The target is a carboxypeptidase regulatory-like domain-containing protein from Flavobacteriia bacterium 40-80: MKSSNKYILFVLVFVVAFFTGCKPKKDTVAKIYVYNNTNKVIPECRVVLWGKASPDGKGQENVVIYETAYTNSAGEAVFYFSELYQKGMAGVAILNIEAKKGNYNGSGIIKVEEEITNEATVYIAP

The starting design was a 78-residue minibinder: SMILKRIAKIAKRIAKNTDDPDTKLLAILDIINVKIQFRIQEVREKLKKGRTRKLKKKLEDLESISIKITKIQIEIFQ

Predicted starting complex, target first:
């Protein structure tokens, strides 16, 4: 009997709604862990992610990315890049890491890929 | 925006408590840039509701100021 027509229509509507864009967008995130030269986590450390992006070769004036954050009590500096893709960042970026607290500093590199949490560690020393 | 508020809070504490001039200057510039980023967010929200030449020009000016602050911070680093 056709009493199941309501369920068939409901399933079809549900399937169409499911396909029309129910996928959640994942954030593009970078997490930088900062330690000192004795492997102690370092809170409130200033961390910069920056990268040169310009085929025109104009030095510092063509910096596309310069983002700053401070480490939390676990020594983590977290960067959210969802708005940065509005500025032309596409796919994969390789960024320099600079970390500074007082006279302690350190550097590194992070590869940032879209829609994942990217991680890197930096050690700081006098 | 909670991220921006946290950056400003830590930067204010560092700027008040540090004896190192470069660290103090970097923190002050972080505070200023956070204020600019809040203004950029506000202008972008208004642009979604209605584009005007004035709002577009204001966004461009704010973004230009943020770039100039970043250039100064890079020079302090180097």
């Amino acid at each position: 009997m056709k009493s199941s027509n309501k369920y068939i229509l409901f399933v079809l509507v549900f399937v169409v709604a499911f396909f029309t864009g129910c996928k959640p967008k994942k954030d593009t995130v970078a997490k930088i862990y900062v330690y000192n030269n004795t492997n102690k986590v370092i809170p409130e450390c200033r961390v910069v992610l920056w990268g040169k992006a310009s085929p025109d070769g104009k030095g510092q004036e063509n910096v596309v990315i310069y983002e700053t954050a401070y480490t939390n009590s676990a020594g983590e500096a977290v960067f959210y890049f969802s708005e940065l893709y509005q500025k032309g960042m596409a796919g994969v970026a390789i960024l320099n890491i600079e970390a500074k607290k007082g006279n302690y500093n350190g550097s590194g590199i992070i590869k940032v890929e879209e829609e994942i949490t990217n991680e890197a560690t930096v050690y700081i020393a006098p | 925006s909670m991220i921006l508020k946290r950056i400003a809070k830590i930067a204010k504490r560092i700027a008040k408590n540090t004896d190192d001039p470069d660290t103090k200057l970097l923190a002050i510039l972080d505070i200023i840039n956070v204020k600019i980023q809040f203004r950029i967010q506000e202008v972008r929200e208004k642009l979604k509701k209605g584009r005007t030449r004035k709002l577009k020009k204001k966004l461009e000016d704010l973004e230009s100021i943020s770039i100039k602050i970043t250039k100064i911070q890079i020079e302090i680093f180097q």

The site lay mostly on the target's strands. The binder's first helix ran past target residues Tyr80, Tyr70 and Glu44, its second met Arg46, Tyr70 and Lys100, and its third rested around Tyr66. All structures and effects described here come from computational prediction, and real binding may differ.

The first candidate paired Ile3Asn with Ser66Asp, and predicted binding improved. In helix 1, Ile3 had leaned on the target's Tyr80, whereas the polar asparagine only grazed target Val78. Binder position 66, in helix 3, had no lasting contact either way. The contacts offered no clear explanation, though the binder's Asp30 now also packed against target Tyr70. Both mutations were kept.

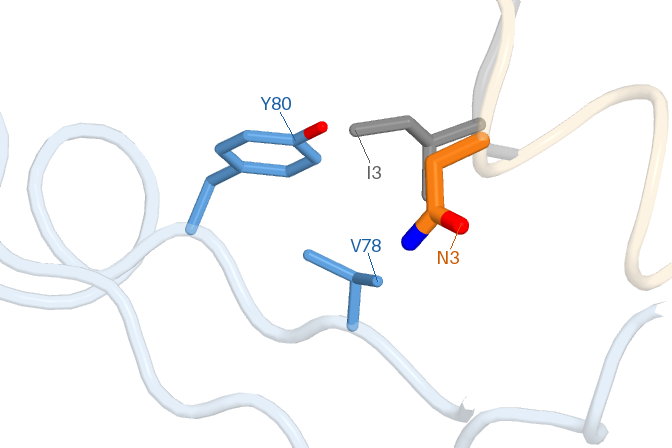
Ile3Asn beside target Val78 and Tyr80, with the old side chain in gray, the new one in orange and target residues in blue. Each close-up shows one of several predicted models, with close polar atoms joined by dashes; the text counts only contacts that most of the models share.

Next came Ile14Phe, Leu26Tyr and Asp30Asn, which reduced predicted binding and left no reliable pose. Ile14 had touched the target's Tyr70 and Leu26 its Arg46, while Asp30 had formed a salt bridge to Arg46 and a hydrogen bond to Tyr70. Asparagine lacks the charge for that bridge, and the larger rings may have crowded the interface.

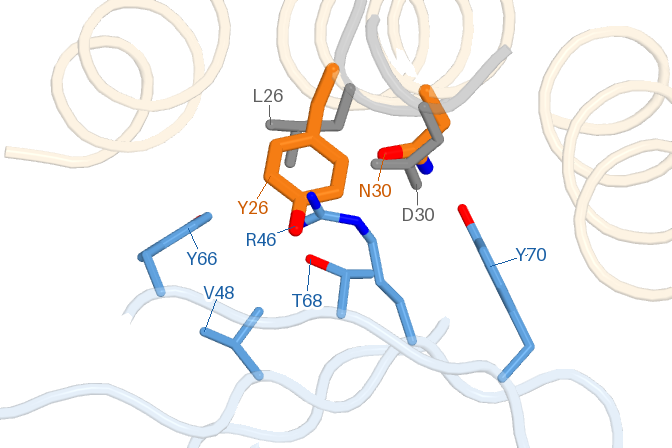
Leu26Tyr and Asp30Asn, overlaid on the earlier pose, near target Arg46, Tyr66 and Tyr70.

With Ser1Asn, Ala11Ser and Phe77Leu, predicted binding was essentially unchanged. Ser11 made less contact with the target's Tyr70 than alanine had, and Asn1 lost a faint touch on its Glu83. Leu77 kept phenylalanine's contact with target Glu98 and added Val48. Small gains and losses may have cancelled, and none of the mutations was retained.

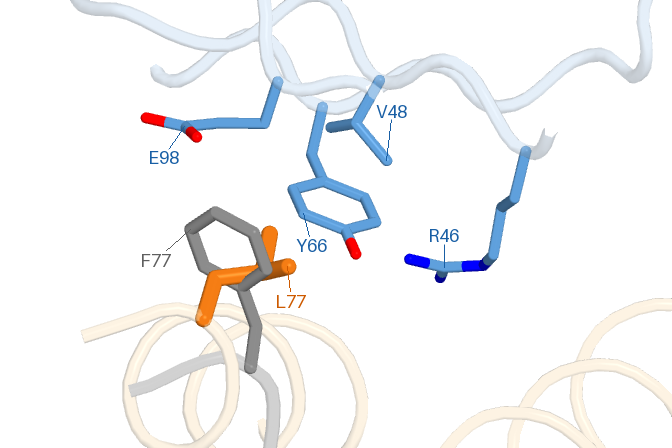
Phe77Leu among target Arg46, Val48, Tyr66 and Glu98.

Leu26Asn and Ala27Gln, neighbors in helix 2, made a far poorer predicted binder, whose placement was uncertain. Leu26 had lain against the target's Arg46, and Ala27 had just reached its Tyr70. Asparagine offers less nonpolar surface to an arginine's stem, and glutamine may need more room than alanine's spot allows.

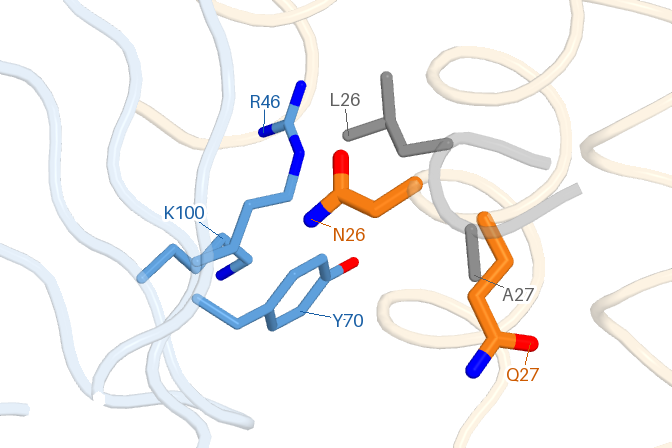
Leu26Asn and Ala27Gln near target Arg46, Tyr70 and Lys100.

Predicted affinity fell sharply with Ile10Lys, Arg13Tyr and Asp30Tyr, and no dependable pose emerged. The mutations removed the partners for salt bridges from Arg13 to the target's Glu44 and from Asp30 to its Arg46. They also put a charge where Ile10 had covered target Glu44 and Tyr70. Any of these could have contributed.

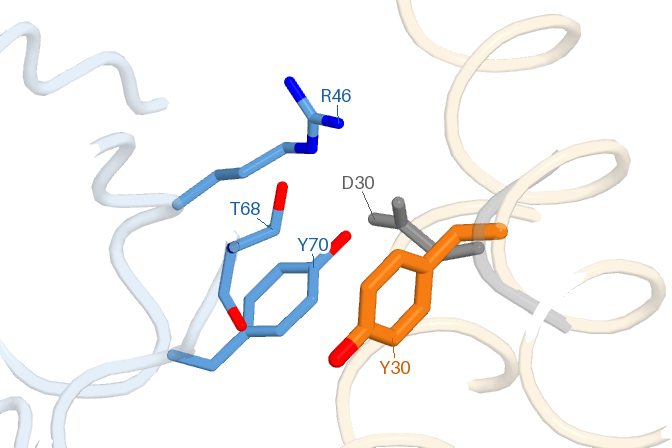
Asp30Tyr, overlaid on the earlier pose, with target Arg46, Thr68 and Tyr70.

Asp66Ser and Thr70Ile, both in helix 3, left predicted binding about the same. The restored serine made no steady contact, and isoleucine sat against the target's Tyr66 much as threonine had. The pair was not adopted.

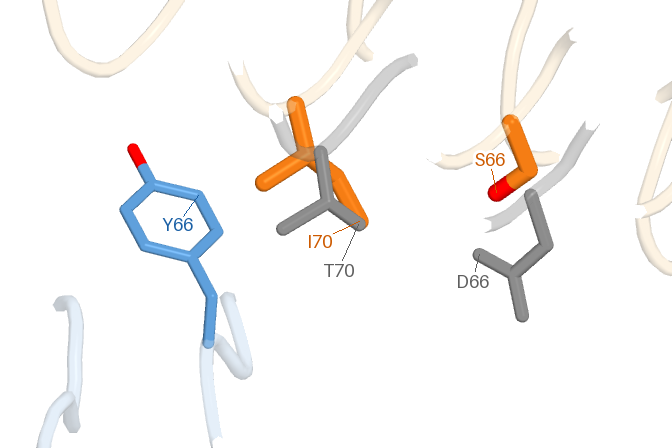
Thr70Ile and Asp66Ser, shown with target Tyr66.

Thr70Ile returned alongside Phe77Met, and the result was a better predicted binder. Ile70 again met the target's Tyr66, and Met77 joined it there, whereas phenylalanine had rested on target Glu98. A flexible, nonpolar methionine plausibly suits an aromatic ring, although it was never tested alone. Both mutations entered the best design so far.

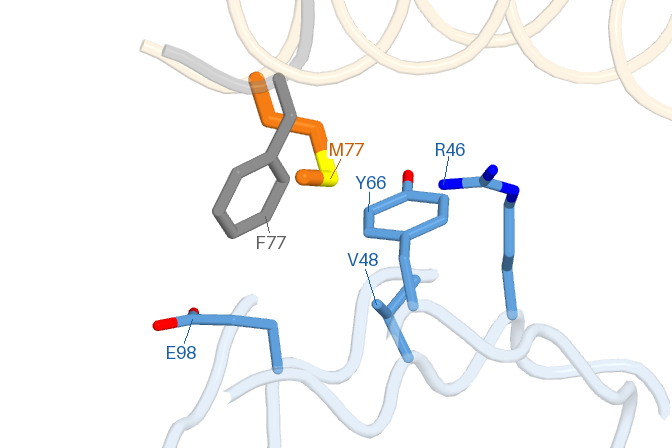
Phe77Met with target Arg46, Val48, Tyr66 and Glu98.

Ile10Tyr with Arg13Glu, in helix 1, decreased predicted affinity. Tyrosine preserved isoleucine's contacts with the target's Glu44 and Tyr70, but Glu13 lost the salt bridge to Glu44 and found no other partner. Replacing a positive charge with a negative one near an acidic residue was the likelier cause.

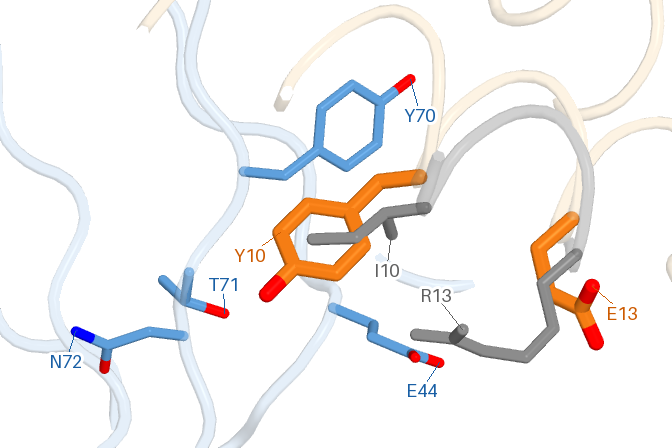
Ile10Tyr and Arg13Glu beside target Glu44, Tyr70, Thr71 and Asn72.

The combination of Ile10Asn, Asp30Leu and Gln73Leu greatly reduced predicted binding, and the binder could not be placed with confidence. Leucine can supply neither Asp30's salt bridge to the target's Arg46 nor its hydrogen bond to target Tyr70. Asn10 also gave up nonpolar bulk beside that ring. Gln73 had only brushed target Arg46 and Tyr66, so perhaps mattered less.

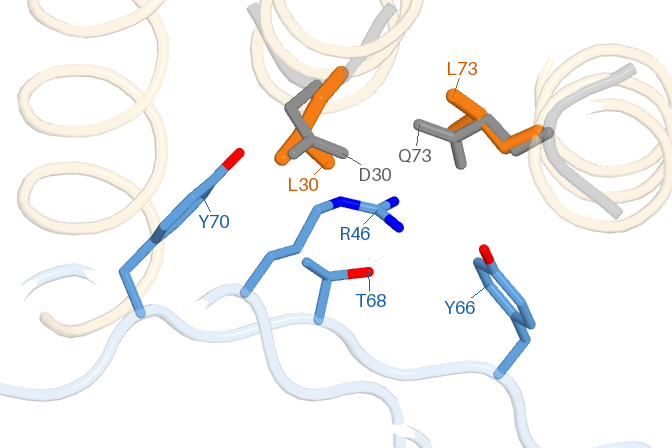
Asp30Leu and Gln73Leu, overlaid on the earlier pose, near target Arg46, Tyr66, Thr68 and Tyr70.

Arg13Thr plus Asp30Tyr gave a much poorer predicted binder, again without a trustworthy pose. This time Ile10 was intact, which suggested that it could not make up for losing the charges facing the target's Glu44 and Arg46.

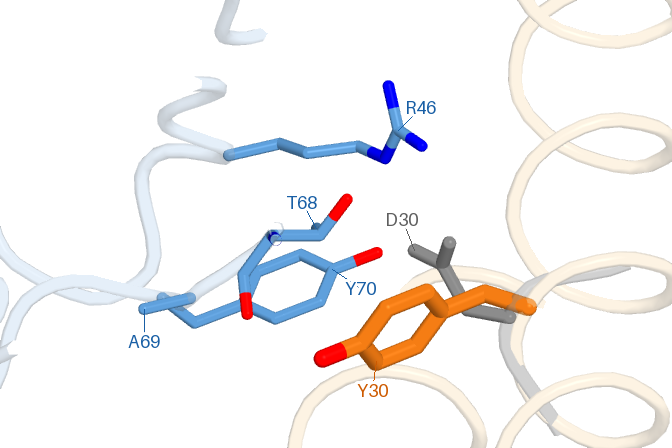
Asp30Tyr, overlaid on the earlier pose, beside target Arg46, Thr68, Ala69 and Tyr70.

Thr23Ser, a lone mutation in helix 2, increased predicted affinity substantially. Threonine had made only glancing contact with the target's Lys100 and Gly102, while serine hydrogen-bonded to the backbone of Gly102. Shedding a methyl group probably let the hydroxyl approach that loop more easily. This became the best design so far.

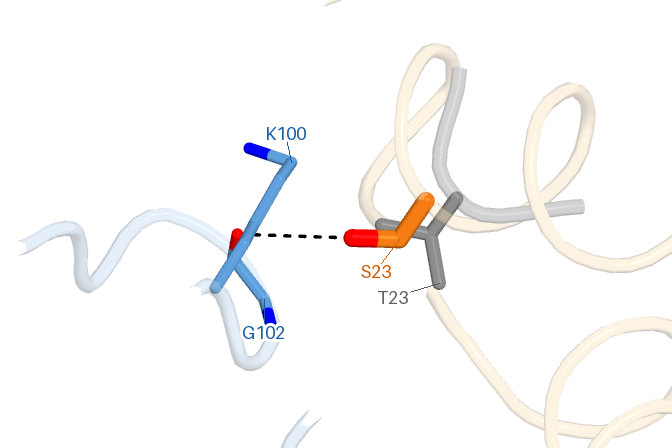
Thr23Ser next to target Lys100 and Gly102.

Further along helix 2, Val34Phe and Gln41Glu reduced predicted binding by a wide margin. Neither position held a consistent contact with the target before or after, so the contacts did not explain the loss.

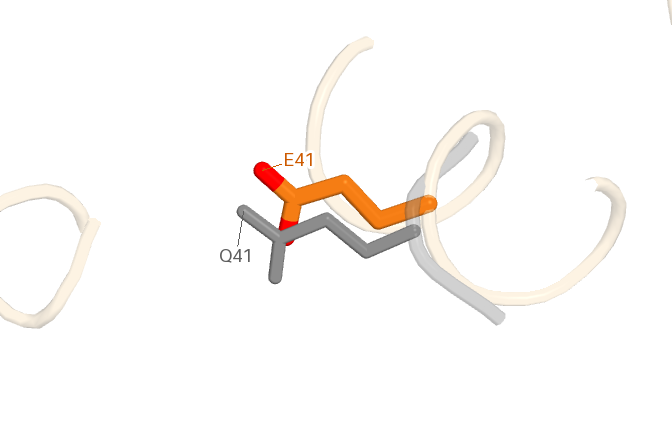
Gln41Glu, with no target residue close enough to be drawn.

Asn3Tyr and Gln73Ile also lowered predicted affinity steeply. Tyr3 gained packing on the target's Tyr80, where asparagine had only skimmed its Val78. Gln73, however, had by now been hydrogen-bonding to target Arg46 and Tyr66, and isoleucine merely rested on Tyr66. The added packing may have been a poor trade for those bonds, though the mutations were not separated.

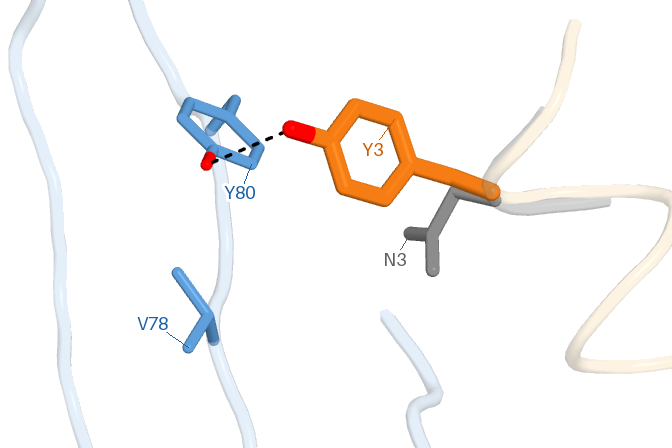
Asn3Tyr near target Val78 and Tyr80.

Predicted binding improved with Ile7Asn, Ile14Val and Val34Phe, and all were carried forward. Ile7 had lain on the target's Tyr70; asparagine hydrogen-bonded to that residue's backbone and packed on target Ala69. Val14 maintained contact with Tyr70, and Phe34 reached target Thr68 and Tyr70, where valine had made no steady contact. Elsewhere, the binder's Asn3 gained a hydrogen bond to the backbone of target Val78, while Gln73 lost its bond to target Tyr66. Since Phe34 was accepted here, its earlier setback may have reflected Gln41Glu or the different surrounding residues.

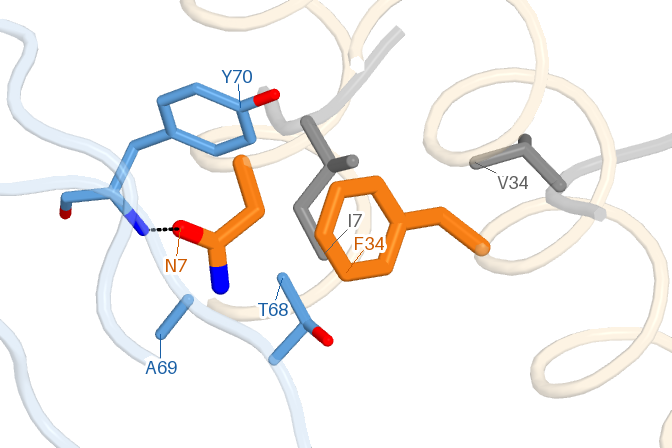
Ile7Asn and Val34Phe against target Thr68, Ala69 and Tyr70.

Leu26Trp and Ala27Trp produced a far poorer predicted binder with no convincing pose. Leu26 had fitted against the target's Arg46 and Lys100, with Ala27 at the edge of its Tyr70. Adjacent tryptophans were probably too bulky for that space.

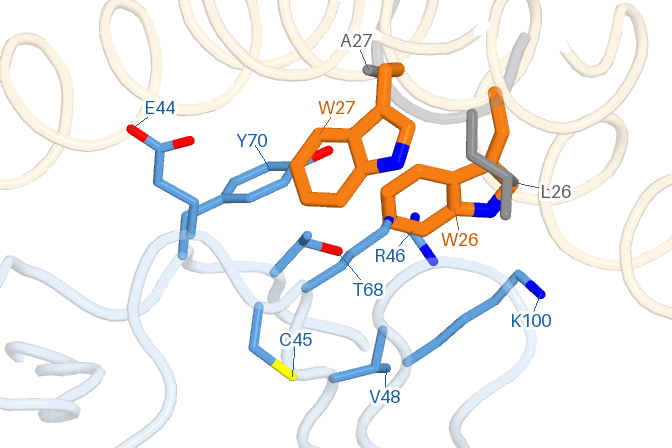
Leu26Trp and Ala27Trp, overlaid on the earlier pose, near target Arg46, Tyr70 and Lys100.

Leu47Ile made no appreciable difference to predicted binding and was not kept. Neither side chain engaged the target from this part of helix 2, as one might expect for a neutral swap.

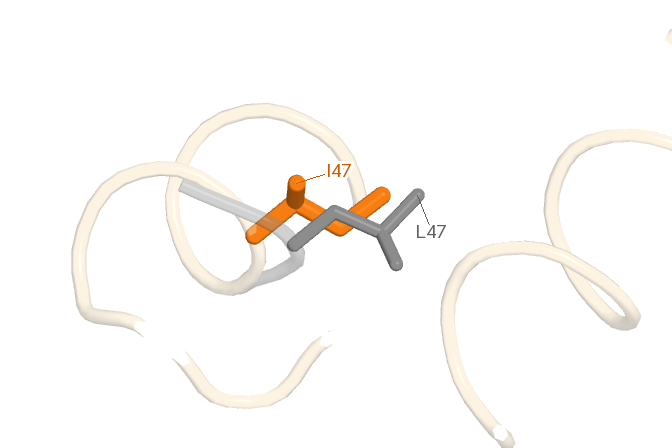
Leu47Ile, with no target residue near enough to appear.

The best design overall carried Ile3Asn, Ile7Asn, Ile14Val, Thr23Ser, Val34Phe, Ser66Asp, Thr70Ile and Phe77Met. It was a far better predicted binder than the start, with a confidently modelled interface: SMNLKRNAKIAKRVAKNTDDPDSKLLAILDIINFKIQFRIQEVREKLKKGRTRKLKKKLEDLESIDIKIIKIQIEIMQ

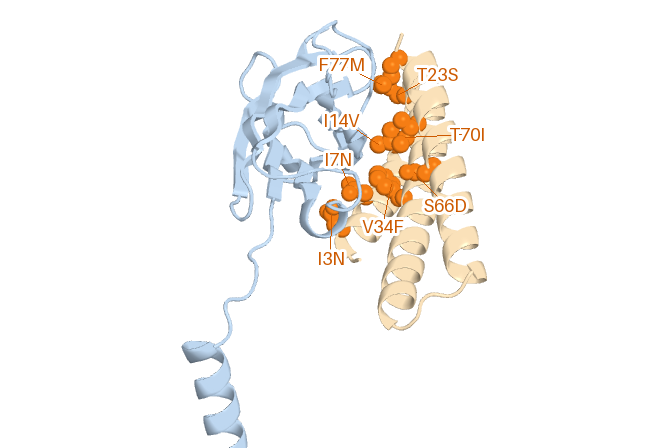
The final complex, with the target in pale blue, the binder in pale orange and side chains that differ from the start as orange spheres.

For this target, the predictions favor nonpolar packing around its Tyr70, supplied by binder residues Ile10, Ala11, Val14 and Phe34, flanked by complementary charges. The binder's Asp30 paired with target Arg46, and its Arg13 with target Glu44. Every candidate that replaced either was a poorer predicted binder, although each carried other mutations too. In the final model, binder Asp20 also paired with target Lys100, and binder Gln41 hydrogen-bonded to target Glu83.

The predictions also favor small polar side chains near exposed target backbone, with asparagines at binder positions 3 and 7 and serine at 23. Serine gave the only gain traceable to a single mutation, though its hydrogen bond was not among the final model's main contacts. Nonpolar residues such as the binder's Ile70 and Ile74 suited target Tyr66, as Leu26 suited the stems of target Arg46 and Lys100. The changes to avoid, on these predictions, are removing or reversing the charges at binder positions 13 and 30, and replacing Leu26 and Ala27 with bulky or polar side chains.